# Sixteen Residues of Reasoning: Mutations in a Minibinder for a Rhodanese Domain

The target is a rhodanese domain-containing protein from Kiritimatiellota.

Target sequence: MTARSTINTGVAVATLALCAQFLYAAEDCSSGVCSLSSAPKASKAHNLNTFEMKAIVDSGKAVILDARSGEYDDGYRIPGAKSLNSESTPEEIAAIIPSKESPVVTYCGNLKCPASAELAKHLKALGYTNVKEYPEGIAGWREAGGDVDKVK

Starting binder, 92 residues: QVSLTMVLFFLREVARRKGFKLVYEDGEYKIYNPENGELVLAYNKDTGLIRFFKDGEVLQAPADDLIEIYIKFVEELSDEAEEFMKFVLSLI

Co-folded model of the target and the binder:
């Protein structure tokens, strides 16, 4: 059989669709057979890019935390964000984050700001298991054209 | 349905990860490898299709299908989001 060009083209299009469905099915798979992602993870896989942050903001499904405090908090937020920082008490945190498994995203001013990582570390030490960072912060968000809310 | 804004955020991230160049030309959003000038991805907003170009082969998929899957992983903060992006990058 040497109808290679037609078969290869048809297979290439079908392969993309099937690969996307395989990835989706692996997410729905409850068994350990879908375990390619169960290998030890690279530590950097925890950080969000701006596309992912936009998806998070639009969904409203994650708790978004602005870790800025004092003079660095200018009163503008990525939409839906609430204010907590690494000095927040367990009680203050529990009032904002519904459960230890809640999806949480921390951010601060920009790539140079350490407050987001410090808050994320604080949350993990308190037993919150689903915490990621948006390292580009509100500066990167604005630069990409993301909207902000003014809060008081 | 995935908005044009979300598709462009997605294409920008794909280009960034590879160090490739995203441009608008000939009515399409295109990603080029700047080292050899090769077209690696084209998105047509009128058809909604993304085409991937690698090794003389062309793959295509509806942008909605790819990006909605990625968004679902991201909304759960799933580690599979990174694996899905790596799969997309392997197509170019």
């Amino acid at each position: 059989m040497t109808a290679r060009s037609t078969i290869n083209t048809g297979v290439a299009v079908a392969t993309l669709a099937l690969c996307a469905q395989f990835l989706y099915a692996a997410e729905d798979c409850s068994s350990g057979v879908c375990s390619l992602s169960s290998a030890p993870k690279a530590s950097k896989a925890h950080n969000l890019n701006t596309f992912e942050m936009k998806a998070i903001v639009d969904s409203g499904k994650a708790v978004i935390l602005d870790a800025r405090s004092g003079e660095y908090d200018d009163g503008y937020r990525i939409p839906g964000a609430k204010s907590l920082n690494s000095e927040s008490t367990p009680e203050e945190i529990a009032a904002i984050i519904p459960s230890k498994e809640s999806p949480v995203v921390t951010y601060c001013g920009n790539l140079k700001c350490p407050a987001s990582a410090e808050l994320a570390k604080h949350l993990k030490a308190l037993g919150y298991t689903n915490v990621k960072e948006y390292p580009e912060g509100i500066a990167g968000w604005r630069e990409a054209g993301g909207d902000v809310d003014k809060v008081k | 349905q995935v908005s044009l804004t979300m598709v462009l955020f997605f294409l920008r991230e794909v280009a960034r990860r590879k160090g490739f160049k995203l441009v608008y030309e000939d009515g399409e959003y295109k990603i080029y490898n700047p080292e050899n000038g090769e077209l690696v991805l084209a998105y047509n907003k009128d058809t909604g299709l993304i085409r991937f170009f690698k090794d003389g082969e062309v793959l295509q998929a509806p942008a909605d299908d790819l990006i909605e899957i990625y968004i679902k992983f991201v909304e759960e903060l799933s580690d599979e989001a990174e694996e899905f992006m790596k799969f997309v990058l392997s197509l170019i």

All structures here are computed, and every change in binding is a prediction, not a measurement.

## 1. K72E + F73S

Problem: Both positions sit in the binder's helix 2. What happens when K72 changes from positive to negative and F73 from a large aromatic to a small polar residue?

Solution: The mutant comes out behind in the prediction, so the start remains the running best. Neither residue has a lasting contact with the target before or after, but the pose shifts. Losing the greasy F73 may disturb the binder's own packing, though the contacts cannot show this or separate the two mutations.

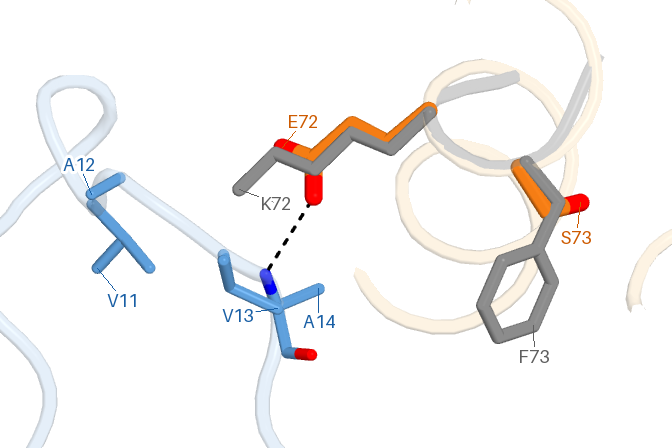
K72E and F73S near the target's V11, A12, V13 and A14, with the old side chains gray, the new ones orange, the target's residues blue, and the old binder laid onto the new pose. Here and below, any dashes link polar atoms that lie close in one sampled model; the text goes by what most predictions agree on, which may be fewer bonds.

## 2. L59E + F73A

Problem: L59 lies in strand 5, F73 in helix 2. Can the first become charged and the second shrink to a methyl group?

Solution: This mutant is predicted to weaken binding, and the running best stays. L59 and F73 do not touch the target beforehand; afterwards E59 only grazes the target's A14, and A73 touches nothing. The pose shifts, and the binder's I69 gains packing on the target's F22. That gain does not rescue the design. A charge replacing a greasy side chain may be part of the cost, but the pair cannot be untangled.

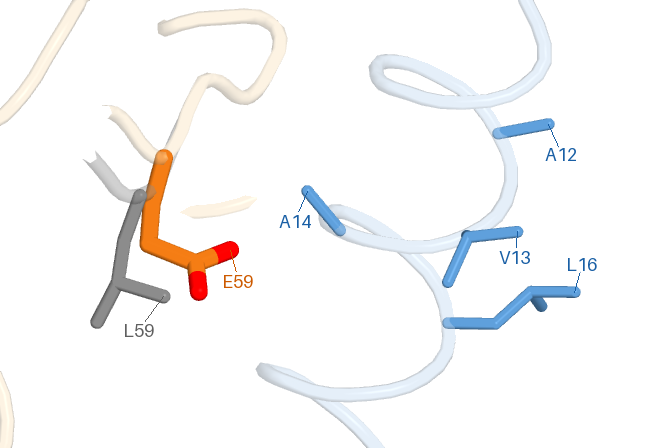
L59E beside the target's A12, V13, A14 and L16.

## 3. M6T + L66H

Problem: M6 is in helix 1 and L66 in helix 2. What if both greasy side chains become more polar?

Solution: The mutant falls far behind in the prediction and is not carried forward. In the running best, M6 packs on the target's F51, K54 and A55, while L66 has no lasting contact. The mutant's pose is too uncertain for its contacts to be read. A short, polar threonine probably covers F51 less well than methionine, but L66H may share the blame.

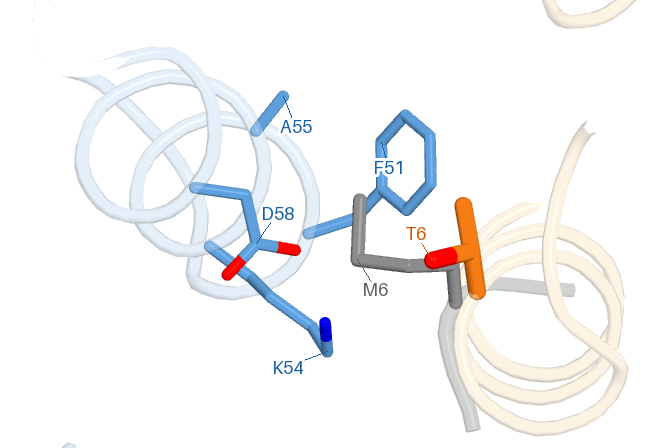
M6T beside the target's F51, K54, A55 and D58.

## 4. T5R

Problem: T5, in helix 1, is small and polar. What does a long, positive arginine do there?

Solution: Binding is predicted to weaken greatly, so the running best is unchanged. Neither T5 nor R5 holds a contact with the target, yet the pose shifts. The contacts do not explain the size of the loss.

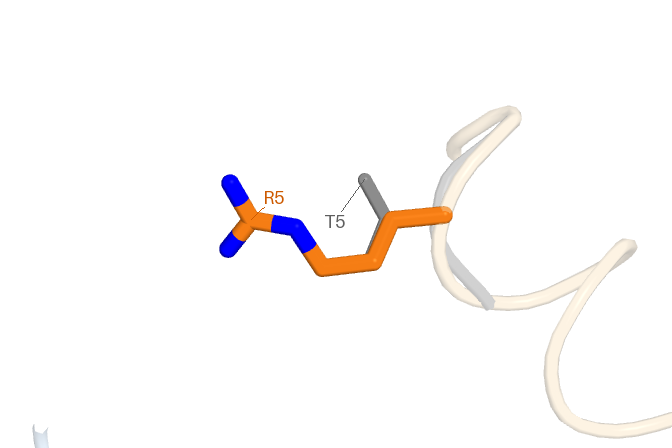
T5R, with the old binder laid onto the new pose and no target residue close enough to be drawn.

## 5. F10N + E75K

Problem: F10 sits in helix 1 and E75 in helix 2. What follows from swapping an aromatic for an amide and a negative charge for a positive one?

Solution: The mutant comes out far behind in the prediction, and the running best holds. F10 packs on the target's F51; E75 packs on the target's S59 and K61 and forms a salt bridge with K61. The new pose is too uncertain to show what replaces these contacts. A lysine at 75 would likely repel K61, while N10 offers F51 less greasy surface; their shares are unknown.

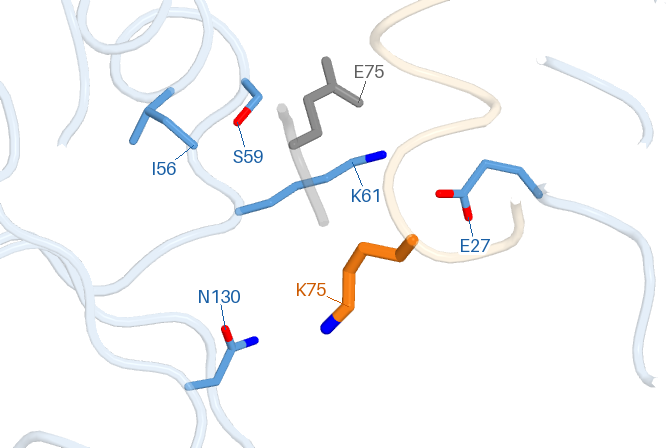
E75K, laid onto the earlier design's pose, near the target's E27, I56, S59, K61 and N130.

## 6. E13D

Problem: E13, in helix 1, keeps its charge but loses one carbon of reach. Does that matter?

Solution: Yes, a great deal: the mutant is predicted to weaken binding sharply and is dropped. E13 packs on the target's N49 and hydrogen-bonds to it, whereas D13 makes only slight contact. The pose shifts too. M6 loses the target's A55, and F9 loses T50 and A144, while the backbone of the binder's E76 gains a hydrogen bond to the target's N130. The shorter acid probably cannot hold N49 as well.

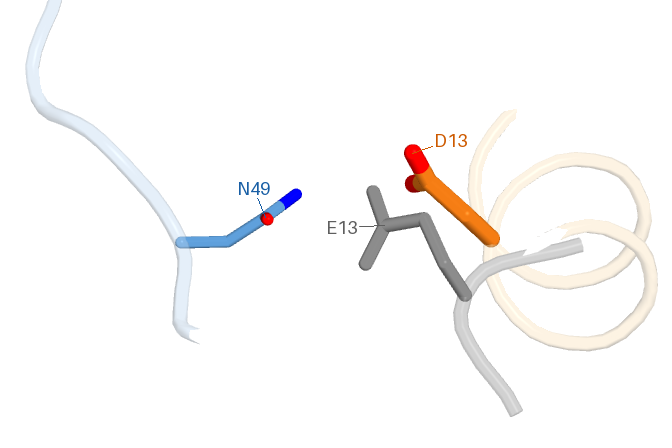
E13D beside the target's N49.

## 7. I69R + K86E

Problem: I69 is in helix 2, K86 in helix 3. What do a new positive charge at one and a reversed charge at the other bring?

Solution: The mutant comes out ahead in the prediction and becomes the running best. I69 has no lasting contact at first; R69 packs on the target's L23, perhaps through the greasy part of its long side chain. Position 86 touches nothing in either form. Since the pose shifts and the mutations arrive together, neither can claim the gain.

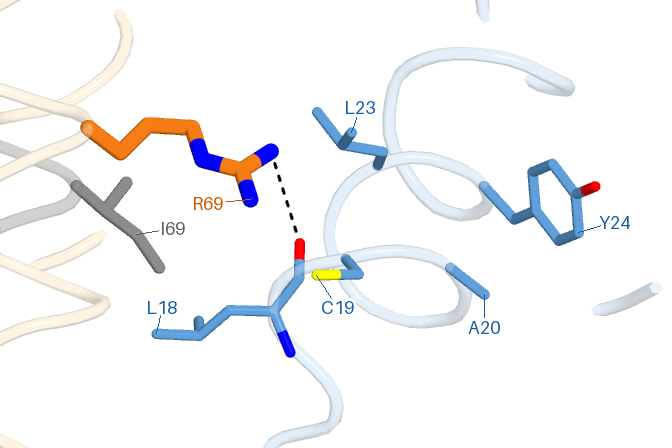
I69R near the target's L18, C19, A20, L23 and Y24.

## 8. F9R + F84Y

Problem: F9 is in helix 1 and F84 in helix 3. Can arginine replace one phenylalanine while the other gains a hydroxyl?

Solution: Predicted binding drops far below that of the running best, which stays. F9 packs on the target's T50, F51, K54 and A144. R9 keeps F51 and K54 and adds a salt bridge with D58, but loses T50 and A144. F84 packs on the target's F22; Y84 does not. The pose shifts, and M6, R12 and E13 each lose a contact, while R17 gains a salt bridge with the target's E52. One plausible reading is that new charge pairs do not repay lost greasy packing.

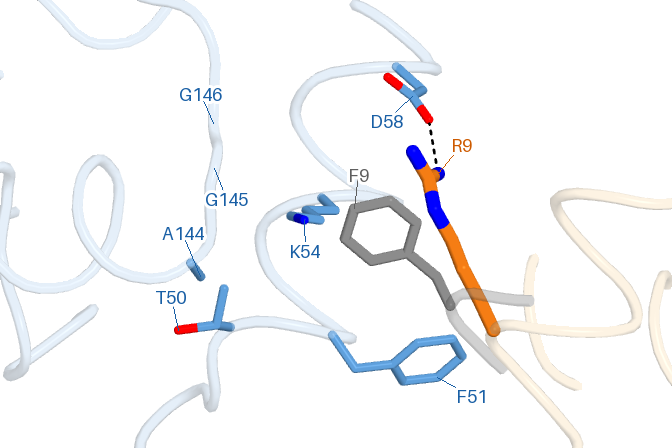
F9R beside the target's T50, F51, K54, D58, A144, G145 and G146.

## 9. E83D

Problem: E83, in helix 3, becomes the shorter acid. Does the same trim as at position 13 have the same effect?

Solution: No: here the mutant is predicted to strengthen binding, and it is the new running best. E83 has no lasting contact, but D83 packs on the target's F22 and hydrogen-bonds to S43. Nearby, the binder's L77 gains packing on V105 and D79 on K44. The new polar contact with S43 likely helps.

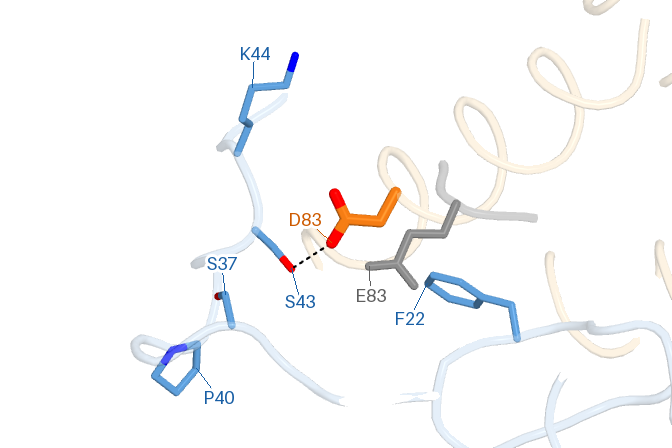
E83D near the target's F22, S37, P40, S43 and K44.

## 10. E75V + D83M

Problem: Two acids, one in helix 2 and one in helix 3, become greasy. Is extra greasy surface worth the lost charge?

Solution: Not in this pairing, which comes out far behind in the prediction and leaves the running best in place. V75 packs on the target's A55 and S59 but gives up E75's salt bridge with K61. M83 loses D83's hydrogen bond to S43 and merely brushes F22. D79 also loses its packing on S43 and K44. Losing two polar partners probably hurts, though the mutations cannot be ranked.

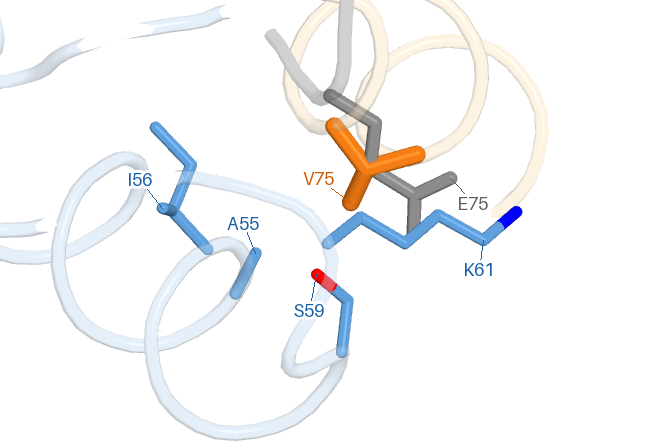
E75V beside the target's A55, I56, S59 and K61.

## 11. D79N + F87Y

Problem: Both residues lie in helix 3. What if D79 loses its charge and F87 gains a hydroxyl?

Solution: The mutant is predicted to weaken binding, so it is set aside. D79 packs on the target's S43, K44 and A45, hydrogen-bonds to H46 and its backbone, and forms a salt bridge with K132. N79 retains only a slight touch on K132. Y87 packs on the target's Q21, where F87 only grazed F22. The neutral amide cannot form that salt bridge, a likely part of the loss, but F87Y and a shifted pose cloud the picture.

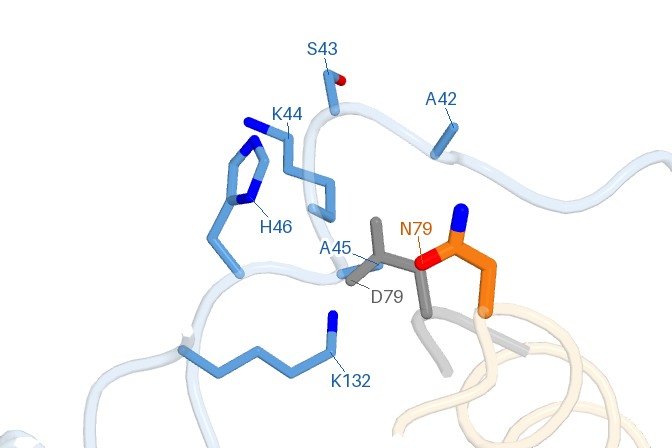
D79N near the target's A42, S43, K44, A45, H46 and K132.

## 12. E76Y

Problem: E76, in helix 2, becomes a large aromatic with a hydroxyl. Does more reach mean more binding?

Solution: The prediction puts this mutant far behind, and the running best stands. That is surprising, because E76 barely meets the target's N130, while Y76 packs on K61, hydrogen-bonds to it, and has a backbone hydrogen bond to N130. Elsewhere, D79 loses packing on S43 and K44, and E82 on H46. These modest losses do not clearly explain so large a drop.

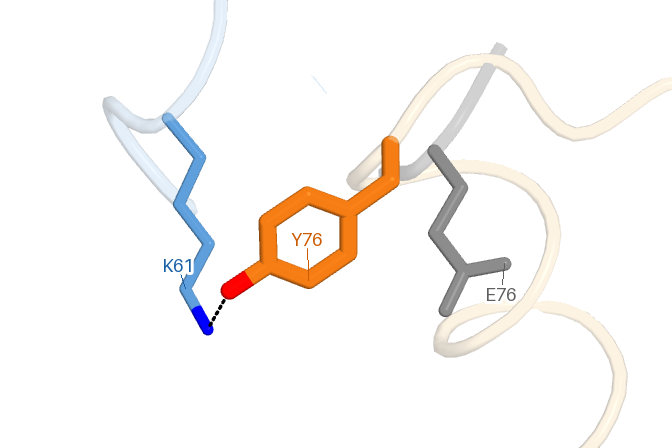
E76Y beside the target's K61.

## 13. R12N + E75L

Problem: R12 in helix 1 loses its charge and length, and E75 in helix 2 becomes greasy. Does leucine suit position 75?

Solution: The pair is predicted to weaken binding severely and is not kept. L75 packs on the target's I56 and S59 but has no salt bridge with K61. N12 loses R12's packing on A144, and L77 lets go of I56, P103 and V105, although F9 gains G145. Losing the charge pair with K61 may contribute, but R12N is never tested alone.

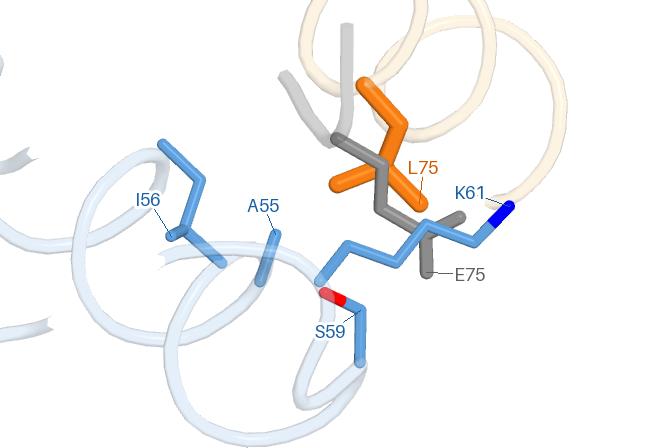
E75L beside the target's A55, I56, S59 and K61.

## 14. L77W

Problem: L77 sits in the loop between helices 2 and 3. What does a much larger aromatic do there?

Solution: The mutant comes out ahead in the prediction and becomes the running best. L77 already packs on the target's I56, P103, V105, N130 and K132; W77 keeps all five and adds A62 and V104. There are costs: D79 loses its packing on S43 and its salt bridge with K132, and E13 now lies near the like-charged E136. The broader greasy surface probably outweighs them.

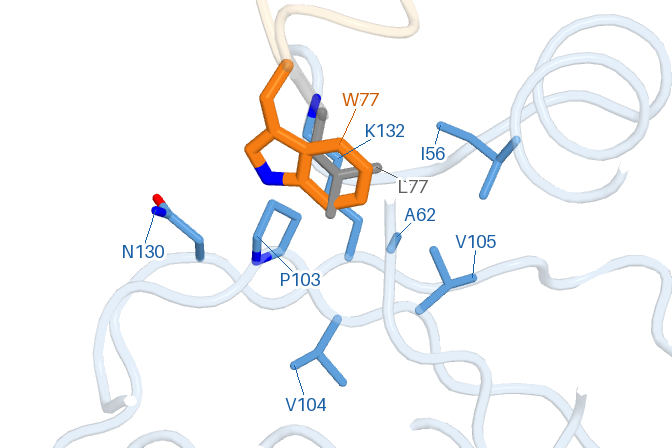
L77W among the target's I56, A62, P103, V104, V105, N130 and K132.

## 15. E13K + V74E

Problem: E13 in helix 1 turns positive, and V74 in helix 2 turns negative. Can these positions take new charges?

Solution: Predicted binding falls far behind, and the running best remains. E13 packs on and hydrogen-bonds to the target's N49, near E136; V74 packs on E52 and I56. The mutant's pose is too uncertain to read. E74 would likely meet repulsion from E52, but the two mutations cannot be judged separately.

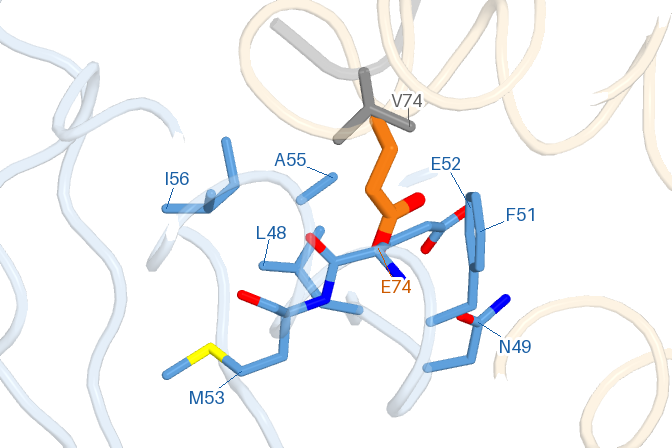
V74E, laid onto the earlier design's pose, near the target's L48, N49, F51, E52, M53, A55 and I56.

## 16. W77F

Problem: The loop's W77 becomes a smaller aromatic. Is the full size of tryptophan needed?

Solution: The mutant comes out level with the running best, so W77 stays. F77 packs on the same seven target residues, though the pose shifts and E75 loses its packing on K61. An aromatic ring of either size seems able to cover this patch.

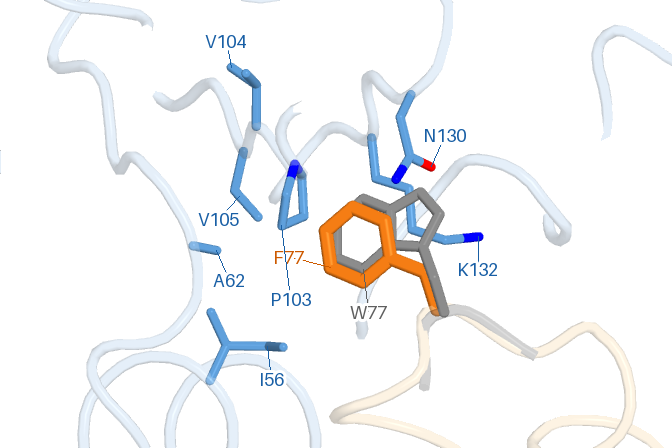
W77F among the target's I56, A62, P103, V104, V105, N130 and K132, with the old binder laid onto the new pose.

## The overall best

The best design carries I69R, K86E, E83D and L77W, and is predicted to bind far more strongly than the start.

Final binder: QVSLTMVLFFLREVARRKGFKLVYEDGEYKIYNPENGELVLAYNKDTGLIRFFKDGEVLQAPADDLIERYIKFVEEWSDEAEDFMEFVLSLI

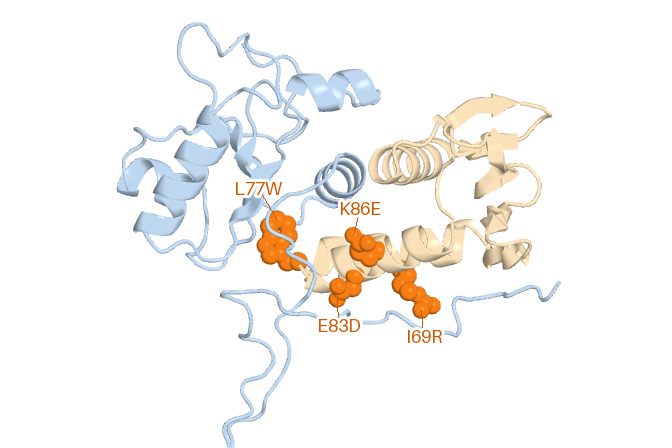
The whole final complex, with the target pale blue, the binder pale orange and the side chains that differ from the start as orange spheres.

## What this target wants from a binder

The predictions favor a greasy face centered on the target's F51. M6, F9 and F10 from helix 1, with I67, Y70 and I71 from helix 2, all pack there. Polar replacements at 6, 9 and 10 fall far behind, though always alongside a second mutation. V74 packs beside E52 and I56, where an added negative charge looks risky.

Position 77 wants a large aromatic: tryptophan beats leucine, and phenylalanine matches tryptophan. Position 13 wants glutamate, long enough to hold N49; aspartate alone costs a great deal. Position 75 also favors glutamate, near K61: lysine, valine and leucine all fare far worse, each in a pair. At 83, aspartate beats glutamate. An acid at 79 may help, but its salt bridge with K132 is not essential, since L77W gains without it.

Avoid trading greasy packing for charge, and do not count contacts alone, as E76Y shows. Treat residues away from the target with care too: T5R is costly, and both pairs that alter F73 fall behind.